Substitutions in a minibinder against a nuclear transport factor 2 family protein

The target is a nuclear transport factor 2 family protein from Weeksellaceae, possibly a single domain of it.

Target sequence: MRRLNMFLLLLLPIFIFSQTNEEFSIFSQILTEKIEKSKKKIVLQKETYVLTSEKQKEFKYKYLKTNFKDLELETFNDFKNLNNKKFIFENKFDKKLNVTFIDNEEITALFKSHTAWEDFYKKYKNAIGIIEFSRIGFNKSKTQALLYYSKTSGFSNGHGNYIFLKKINGKWIKVLEVMAWIS

Starting binder sequence: MPKTLRVKLVSPRETLNLEFDRGNLKEPTRVTPSSSDSPRDRFARVPVTFENATAEEQPLLADAIRAAIRRRR

Predicted complex (target, then binder):
Amino acid sequence: MRRLNMFLLLLLPIFIFSQTNEEFSIFSQILTEKIEKSKKKIVLQKETYVLTSEKQKEFKYKYLKTNFKDLELETFNDFKNLNNKKFIFENKFDKKLNVTFIDNEEITALFKSHTAWEDFYKKYKNAIGIIEFSRIGFNKSKTQALLYYSKTSGFSNGHGNYIFLKKINGKWIKVLEVMAWIS
Amino acid sequence: MPKTLRVKLVSPRETLNLEFDRGNLKEPTRVTPSSSDSPRDRFARVPVTFENATAEEQPLLADAIRAAIRRRR
Repeated sequence: MRRLNMFLLLLLPIFIFSQTNEEFSIFSQILTEKIEKSKKKIVLQKETYVLTSEKQKEFKYKYLKTNFKDLELETFNDFKNLNNKKFIFENKFDKKLNVTFIDNEEITALFKSHTAWEDFYKKYKNAIGIIEFSRIGFNKSKTQALLYYSKTSGFSNGHGNYIFLKKINGKWIKVLEVMAWIS
Repeated sequence: MPKTLRVKLVSPRETLNLEFDRGNLKEPTRVTPSSSDSPRDRFARVPVTFENATAEEQPLLADAIRAAIRRRR
């Protein structure tokens, strides 16, 4: 029985920790930047981005470091480890951001139809589209952050990006974005 | 810095390799298809890999990339 207990103890570290206040600070900053001039509603996918093994074929540290010169391997690995499975977004946004969640079940149901985008905007009036975030990877010192962001607003109108931020004088500053996909 | 930018697009039917002259980011100078076996994405997302375009150049290529994708759909 002691050998079985050792096996069960090895399984416990698999759990992913909840989203932090620092993550929500960055999410809120990015949402404000992306929609400030539109003043529209935010419809956020409830399930976070998953970095699948297929996506990892093109998602390498050396590739990102070409554009994110200061990116530490620790920040990249934390992003990878947090996003190997989905996480359910916590409802911690400031009310002034007017964030509404949409889950995978509703998206799947809507997108069985060729009128999906018309139906989406009928239900979610003044939305900028469907927004997706990842979990945010940090280095140990919490001076670097890496995340995925996407916005899709039409069948051929969307993009997904990796965003690199640095903490400068106590504030998160976006350094650069690198495009992951386009539609 | 190389004069030619290379961009790889992975779509459900094919992979497209685009080349651009740094002096003209509006139109590719070469488009080379190859086979692809990727499943169709419900949002019609096309993964993009940049060989040598900077983060500042990447958004300037977006319209030309979309045009190349739309011609193949």

All structures here are computed, and their implications for binding are estimates that no experiment has tested.

1. Problem: What effect do A55S, E56D and I65M have on how well the binder recognises the target? Solution: Predicted recognition suffers. All three lie in the binder's helix, where A55 rests against target N67 and L176 and hydrogen bonds to N67 through its backbone. E56 and I65 only graze target L176 and I182, respectively. The variant cannot be placed reliably, so its contacts offer no explanation and no single substitution can be blamed. The starting design remains the parent sequence.

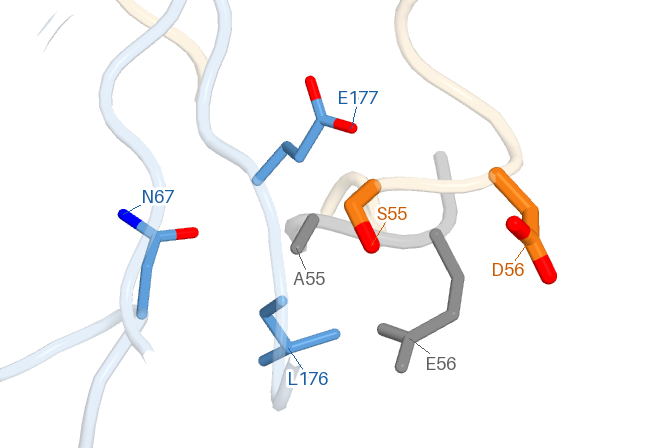
Binder A55S and E56D are shown near target N67, L176 and E177, with old side chains gray, new ones orange and target residues blue. Dashes in these pictures mark polar contacts in a single prediction; the text follows the consensus of the predictions, so the two can differ.

2. Problem: How does A62D alter the way the binder recognises the target? Solution: Modelled recognition improves. This helix position only brushes target M179 and I182, whether alanine or aspartate. Nearby, binder Q58 trades a hydrogen bond with the target M179 backbone for one with N67, and binder V48 moves its packing from target I182 to M179. The aspartate finds no partner of its own, so the benefit may be indirect. A62D is carried forward.

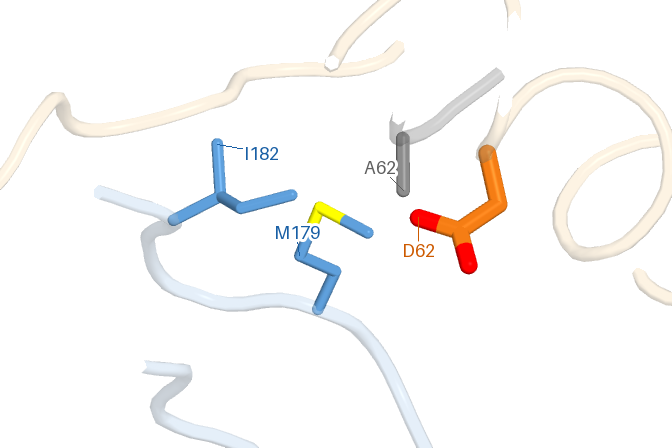
Binder A62D is shown beside target M179 and I182.

3. Problem: What change in predicted affinity results from R42K and V48M? Solution: Predicted affinity falls. Binder loop residue R42 hydrogen bonds to target N104 and T108 and leans on I107, whereas K42 lies against W181. On the binder's fourth strand, V48 meets target M179 and W181 and pairs its backbone with A180, whereas M48 meets Y63. The binder shifts: its F43 leaves target F111, W117 and T152, and its F43 and R45 backbones now pair with target I182 and A180. This suggests a less favorable strand register, which either substitution could cause. Neither is kept.

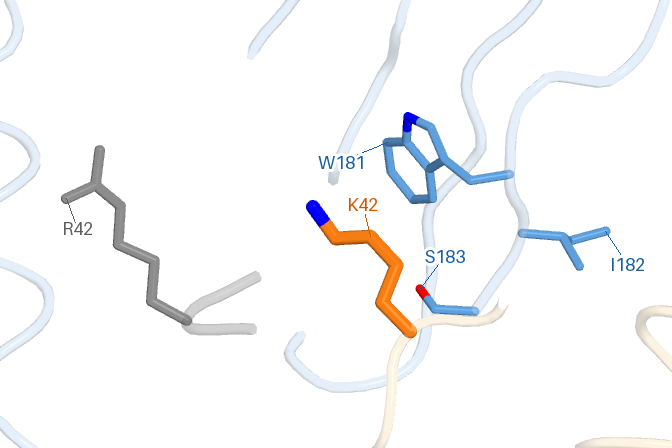
Binder R42K is shown near target W181, I182 and S183, with the old binder laid onto the new pose.

4. Problem: Does the variant with R45Y, P47A and R73E retain less affinity than the parent sequence? Solution: Yes, it is predicted to retain far less. In the parent sequence, loop residue R45 lies against target W181, strand residue P47 skims A180 and W181, and terminal R73 hydrogen bonds to target S156. No dependable pose emerges for the variant. Losing two positive charges, gaining a negative one and freeing a backbone restrained by proline could each contribute. All three are dropped.

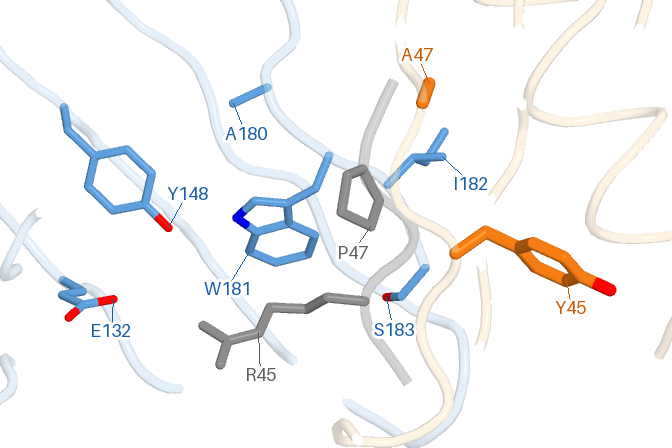
Binder P47A and R45Y are shown near target E132, A180 and W181, with the variant laid onto the earlier pose.

5. Problem: Does S38Y raise binding? Solution: It doesn't; it lowers predicted binding. Neither serine nor tyrosine at this binder loop position keeps a steady contact with the target. However, binder R42 loses its hydrogen bonds to target N104 and T108, and binder F43 loses touch with target T152. The bulky ring may disturb the neighboring stretch of this loop. S38 stays.

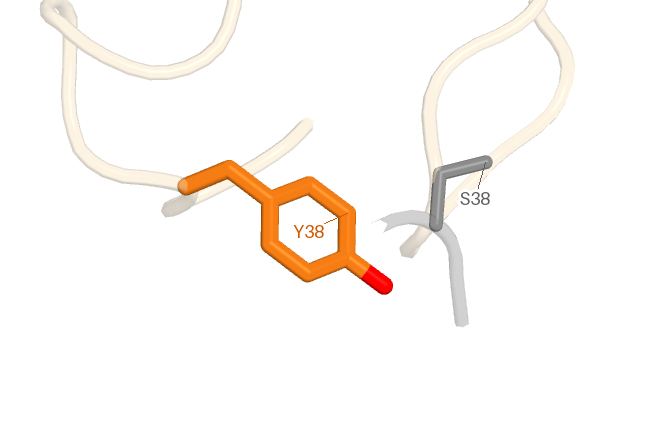
Binder S38Y is shown with the old binder laid onto the new pose and no target residue close enough to draw.

6. Problem: How well does the binder recognise the target after V46W, A55P and D63A? Solution: Computed recognition suffers greatly. Binder strand residue V46 pairs its backbone with target I182. In the helix, A55 rests on target L176, while D63 has no lasting partner. The variant's placement is uncertain. Tryptophan might crowd the paired strands, and proline might alter the helix backbone, but their effects cannot be separated. The parent sequence stands.

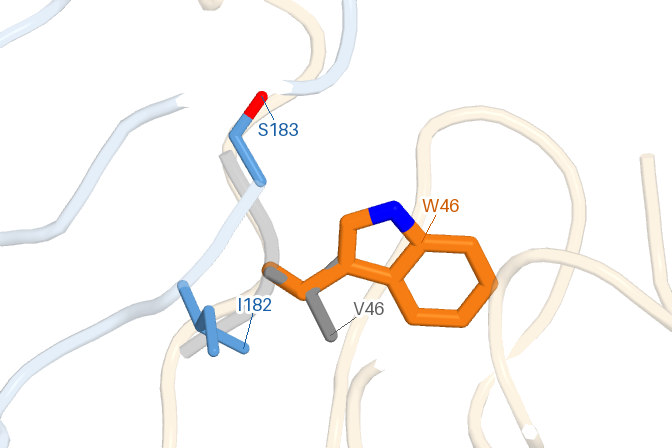
Binder V46W is shown beside target I182 and S183.

7. Problem: How does F43L alter recognition of the target? Solution: Predicted recognition worsens sharply. From its binder loop, F43 reaches a largely hydrophobic patch formed by target F111, W117, I130 and T152. Leucine is also hydrophobic but lacks the broad, flat ring, and the variant has no trustworthy pose. This particular parent sequence seems to depend on the ring's wider contact, and F43 is retained.

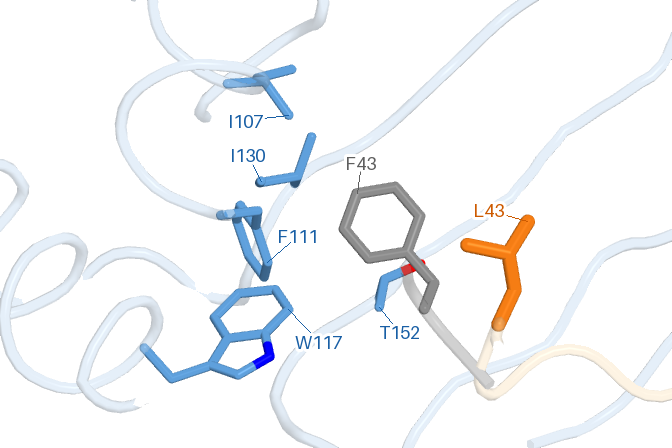
Binder F43L is shown among target I107, F111, W117, I130 and T152, with the variant laid onto the earlier pose.

8. Problem: What happens to predicted affinity with A44G? Solution: Predicted affinity rises. In the binder loop, A44 lightly touches target S156, I182 and S183, and G44 just as lightly touches F155, I182 and S183. These contacts do not explain the gain. Glycine allows backbone angles that are costly for alanine, so it may ease the loop's approach to the fourth strand. A44G joins A62D in the parent sequence.

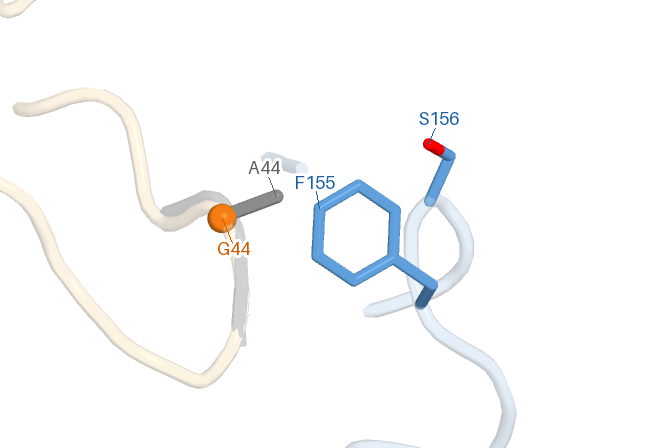
Binder A44G is shown near target F155 and S156.

9. Problem: Does the variant with F43V, V46Y and A55Q hold less affinity than the parent sequence? Solution: Yes, it is expected to hold less. Binder V43 no longer reaches the target patch around F111 and W117. Binder Y46 keeps the backbone pairing with target I182 and adds contact with S183, while binder Q55 stays on target L176 and bonds to the E177 backbone in place of N67. Binder R42 also loses its hydrogen bonds, and binder V48 leaves target W181. The losses plausibly outweigh the additions, and the set is discarded.

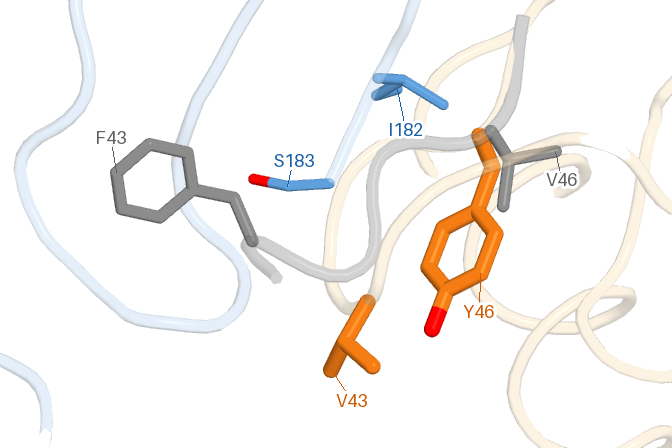
Binder F43V and V46Y are shown with target I182 and S183, the old binder laid onto the new pose.

10. Problem: Do R42S and R45W raise binding? Solution: They don't; modelled binding drops steeply. In the binder loop, R42 engages target N104, I107 and T108, and R45 lies on target W181. Serine has much less reach, and tryptophan replaces a flexible, positive side chain suited to an aromatic face. With no reliable pose for the variant, either explanation is tentative. Both arginines stay.

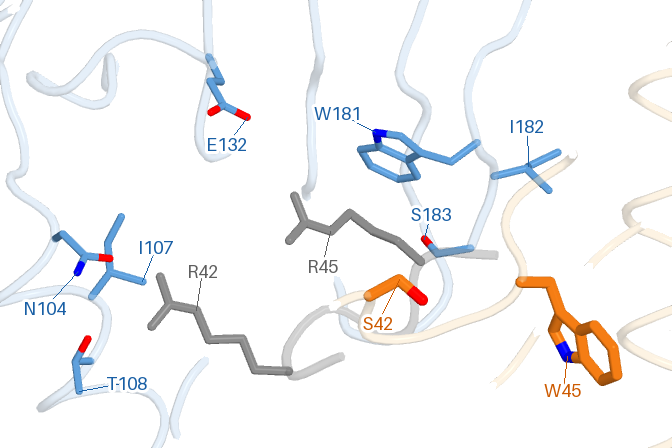
Binder R45W and R42S are shown near target N104, T108, E132 and W181, with the variant laid onto the earlier pose.

11. Problem: What is the effect of V46L on how well the binder recognises the target? Solution: Predicted recognition suffers. Both residues make the same backbone hydrogen bond with target I182, so the contacts leave the decline unexplained. Valine branches at its beta carbon and favors an extended strand more than leucine does, which may help hold this segment ready for pairing. V46 is kept.

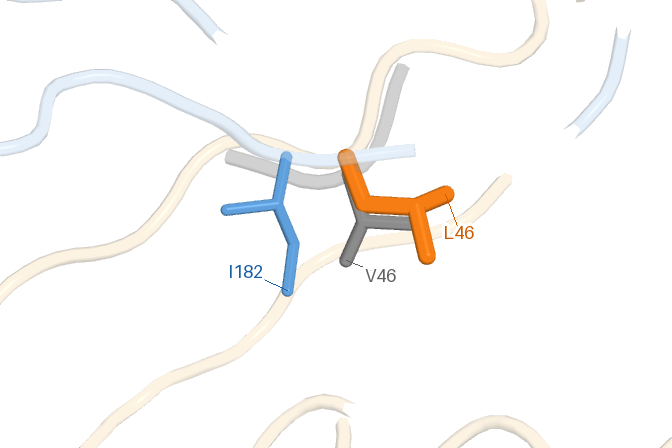
Binder V46L is shown beside target I182.

12. Problem: How do S38Y, R42P and A68E alter recognition? Solution: Computed recognition is essentially unchanged. Binder Y38 now reaches target E54, while binder P42 gives up the arginine's contacts with target N104, I107 and T108 and only grazes F155. Helix position 68 has no steady contact in either form. Elsewhere, binder T49, D62 and R73 gain packing against target F59, I182 and F155, respectively, and binder F43 loses target I130. Gains and losses may cancel, and the parent sequence stays as it is.

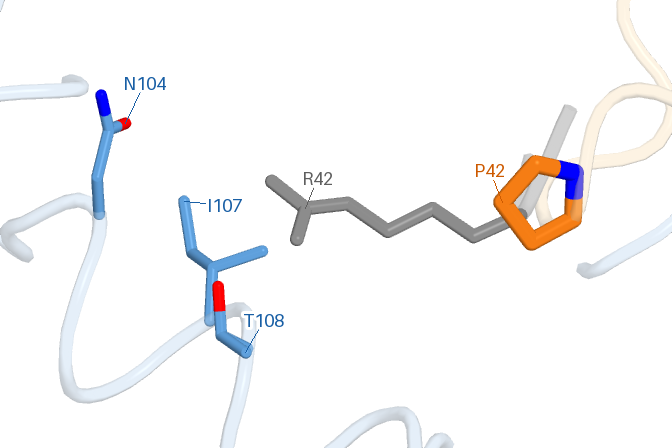
Binder R42P is shown near target N104, I107 and T108.

13. Problem: What change in predicted affinity follows F43L and D62A? Solution: Predicted affinity rises. Binder L43 keeps only target F111 from the phenylalanine's patch, and A62, like the aspartate, makes only glancing contact. Binder T49 gains target F59, binder Q58 returns from target N67 to the M179 backbone, and binder R42 lets go of target N104 and bonds to T108 through that residue's backbone instead. These contacts do not readily explain the result, since F43L alone fares badly in trial 7 and D62A undoes trial 2. Context seems to matter: perhaps G44 lets the loop accommodate leucine, although no variant isolates this. Both substitutions are carried forward.

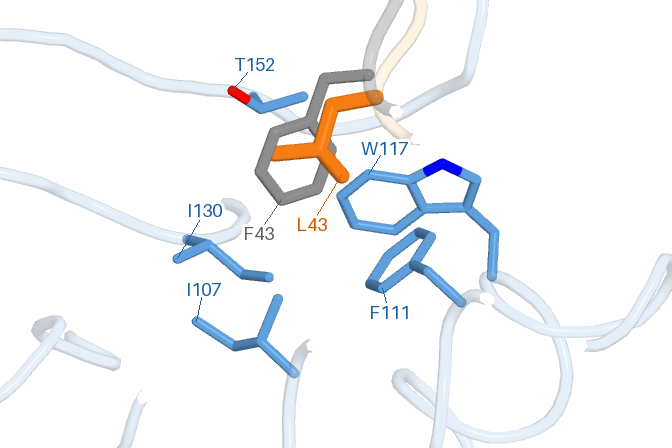
Binder F43L is shown among target I107, F111, W117, I130 and T152.

14. Problem: Does the variant with R42H, V48L and A62V retain less affinity than the parent sequence? Solution: Yes, its predicted affinity is lower. Binder R42 bonds to the target T108 backbone and rests on F111, whereas H42 scarcely reaches F111. Binder L48 preserves the valine's contacts and adds packing on target A180, and V62 presses on target M179 and I182, where alanine only skims I182. Extra packing evidently need not help. The weaker loop contact or crowding near target M179 could be responsible, and none of the three is kept.

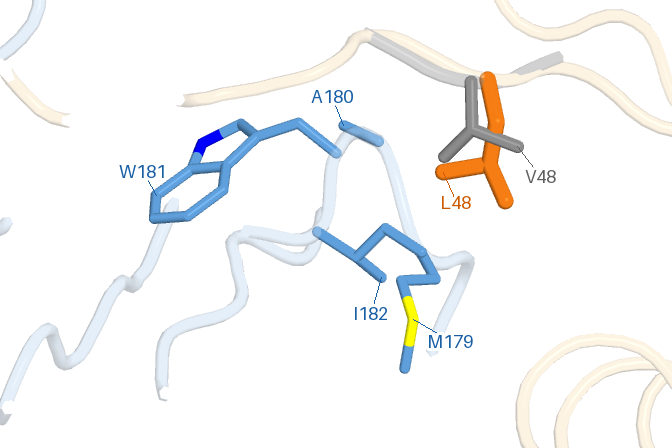
Binder V48L is shown against target M179, A180, W181 and I182.

15. Problem: Do L25P, R42L and A53V raise binding? Solution: They are predicted to. All three sit in binder loops. L42 loses the arginine's hydrogen bond but settles against target T108 and F111, whose methyl group and ring suit a nonpolar neighbor. Position 25 still has no steady contact, position 53 still only brushes target N67, and binder E56 gains packing on target L176. L42 offers the most direct explanation, though proline could also stiffen its loop, and the credit cannot be assigned. All three enter the parent sequence.

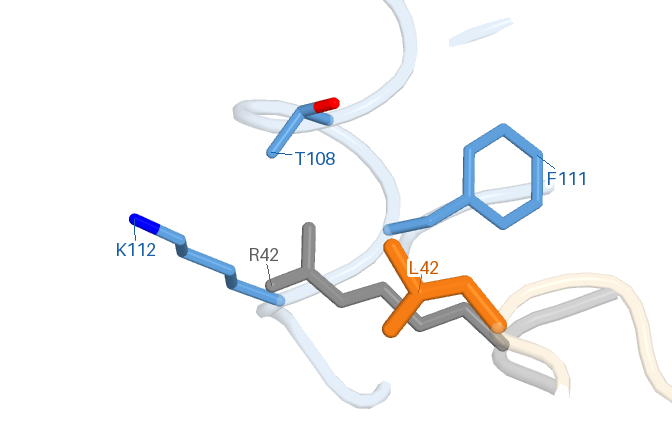
Binder R42L is shown beside target T108, F111 and K112.

16. Problem: What effect does F50W have on recognition of the target? Solution: Modelled recognition looks essentially the same. On the binder's fourth strand, either residue rests on target M179 and bonds through its backbone to Y63. Tryptophan adds a hydrogen bond to the M179 backbone, presumably through its ring NH, and binder V53 gains a backbone bond to target N67. However, binder T49 loses target E58 and F59, and binder V48 trades target M179 for I182. The exchange appears even, so F50 stays.

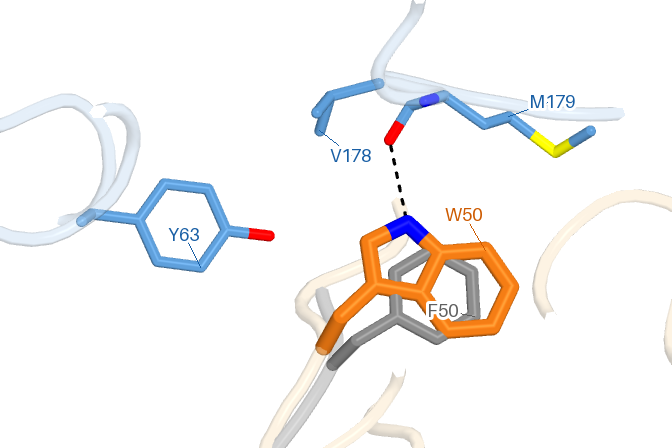
Binder F50W is shown near target Y63, V178 and M179.

17. Problem: How do V46W, T49V and R72F alter the way the binder recognises the target? Solution: Predicted recognition worsens greatly. Binder W46 keeps the backbone bond to target I182. On the same strand, V49 holds target E58 and Y63 but loses the threonine's contact with F59, and binder position 72 has no steady partner before or after. Such modest changes do not explain so large a fall. W46 is a suspect, since every variant replacing V46 fares worse, but it is never tested alone. The parent sequence is retained.

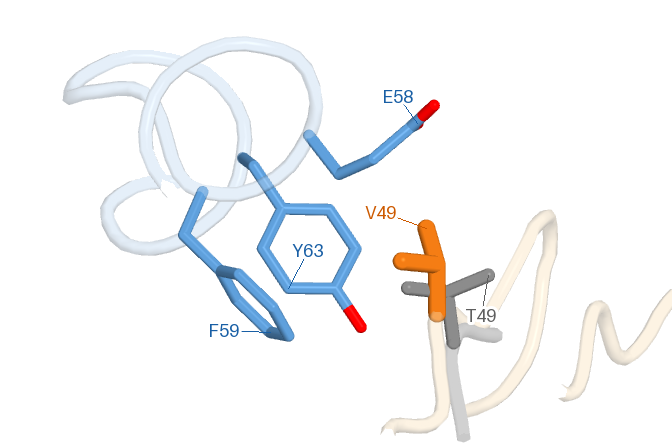
Binder T49V is shown beside target E58, F59 and Y63.

The best design is the one from trial 15, which is predicted to bind far better than the start. It carries L25P, R42L, F43L, A44G and A53V, with position 62 back at alanine.

Final binder sequence: MPKTLRVKLVSPRETLNLEFDRGNPKEPTRVTPSSSDSPRDLLGRVPVTFENVTAEEQPLLADAIRAAIRRRR

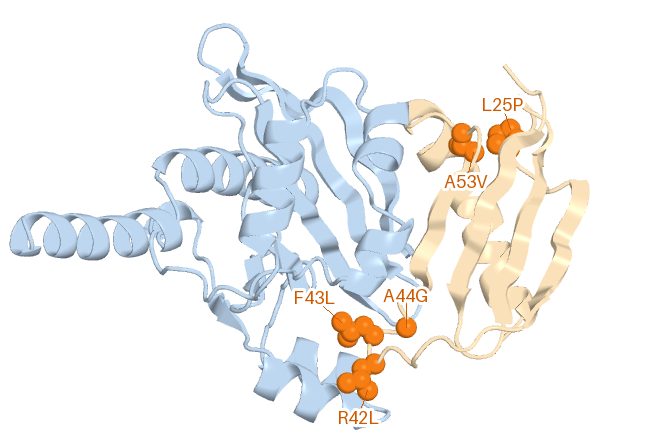
The final complex is shown with the target pale blue, the binder pale orange and the side chains that differ from the start as orange spheres.

The predictions favor a binder whose fourth strand pairs with target A180 and I182, using compact, beta-branched valines at positions 48 and 46. Alongside them, binder T49 meets target E58, F59 and Y63, and an aromatic residue at position 50, phenylalanine or tryptophan, covers target M179. In the preceding loop, the favored combination is leucine at 42 and 43 against target F111, with glycine at 44. Positive side chains at binder K8 and R45 form salt bridges with target E58 and E132, and R45 also lies on target W181.

In the favored helix, small A55 fits against target N67 and L176, and nonpolar I65 meets target I182. Long polar side chains supply hydrogen bonds: binder Q58 to the target M179 backbone, R66 to the target G158 and S183 backbones, and terminal R73 to target S156. None of these positions is tested alone.

The predictions argue against larger side chains at binder position 46 and, on evidence from combined substitutions only, against enlarging V48 or replacing R45. Preferences at 43 and 62 appear to depend on the surrounding sequence, so they are best judged in combination, and an added contact does not by itself promise better predicted binding.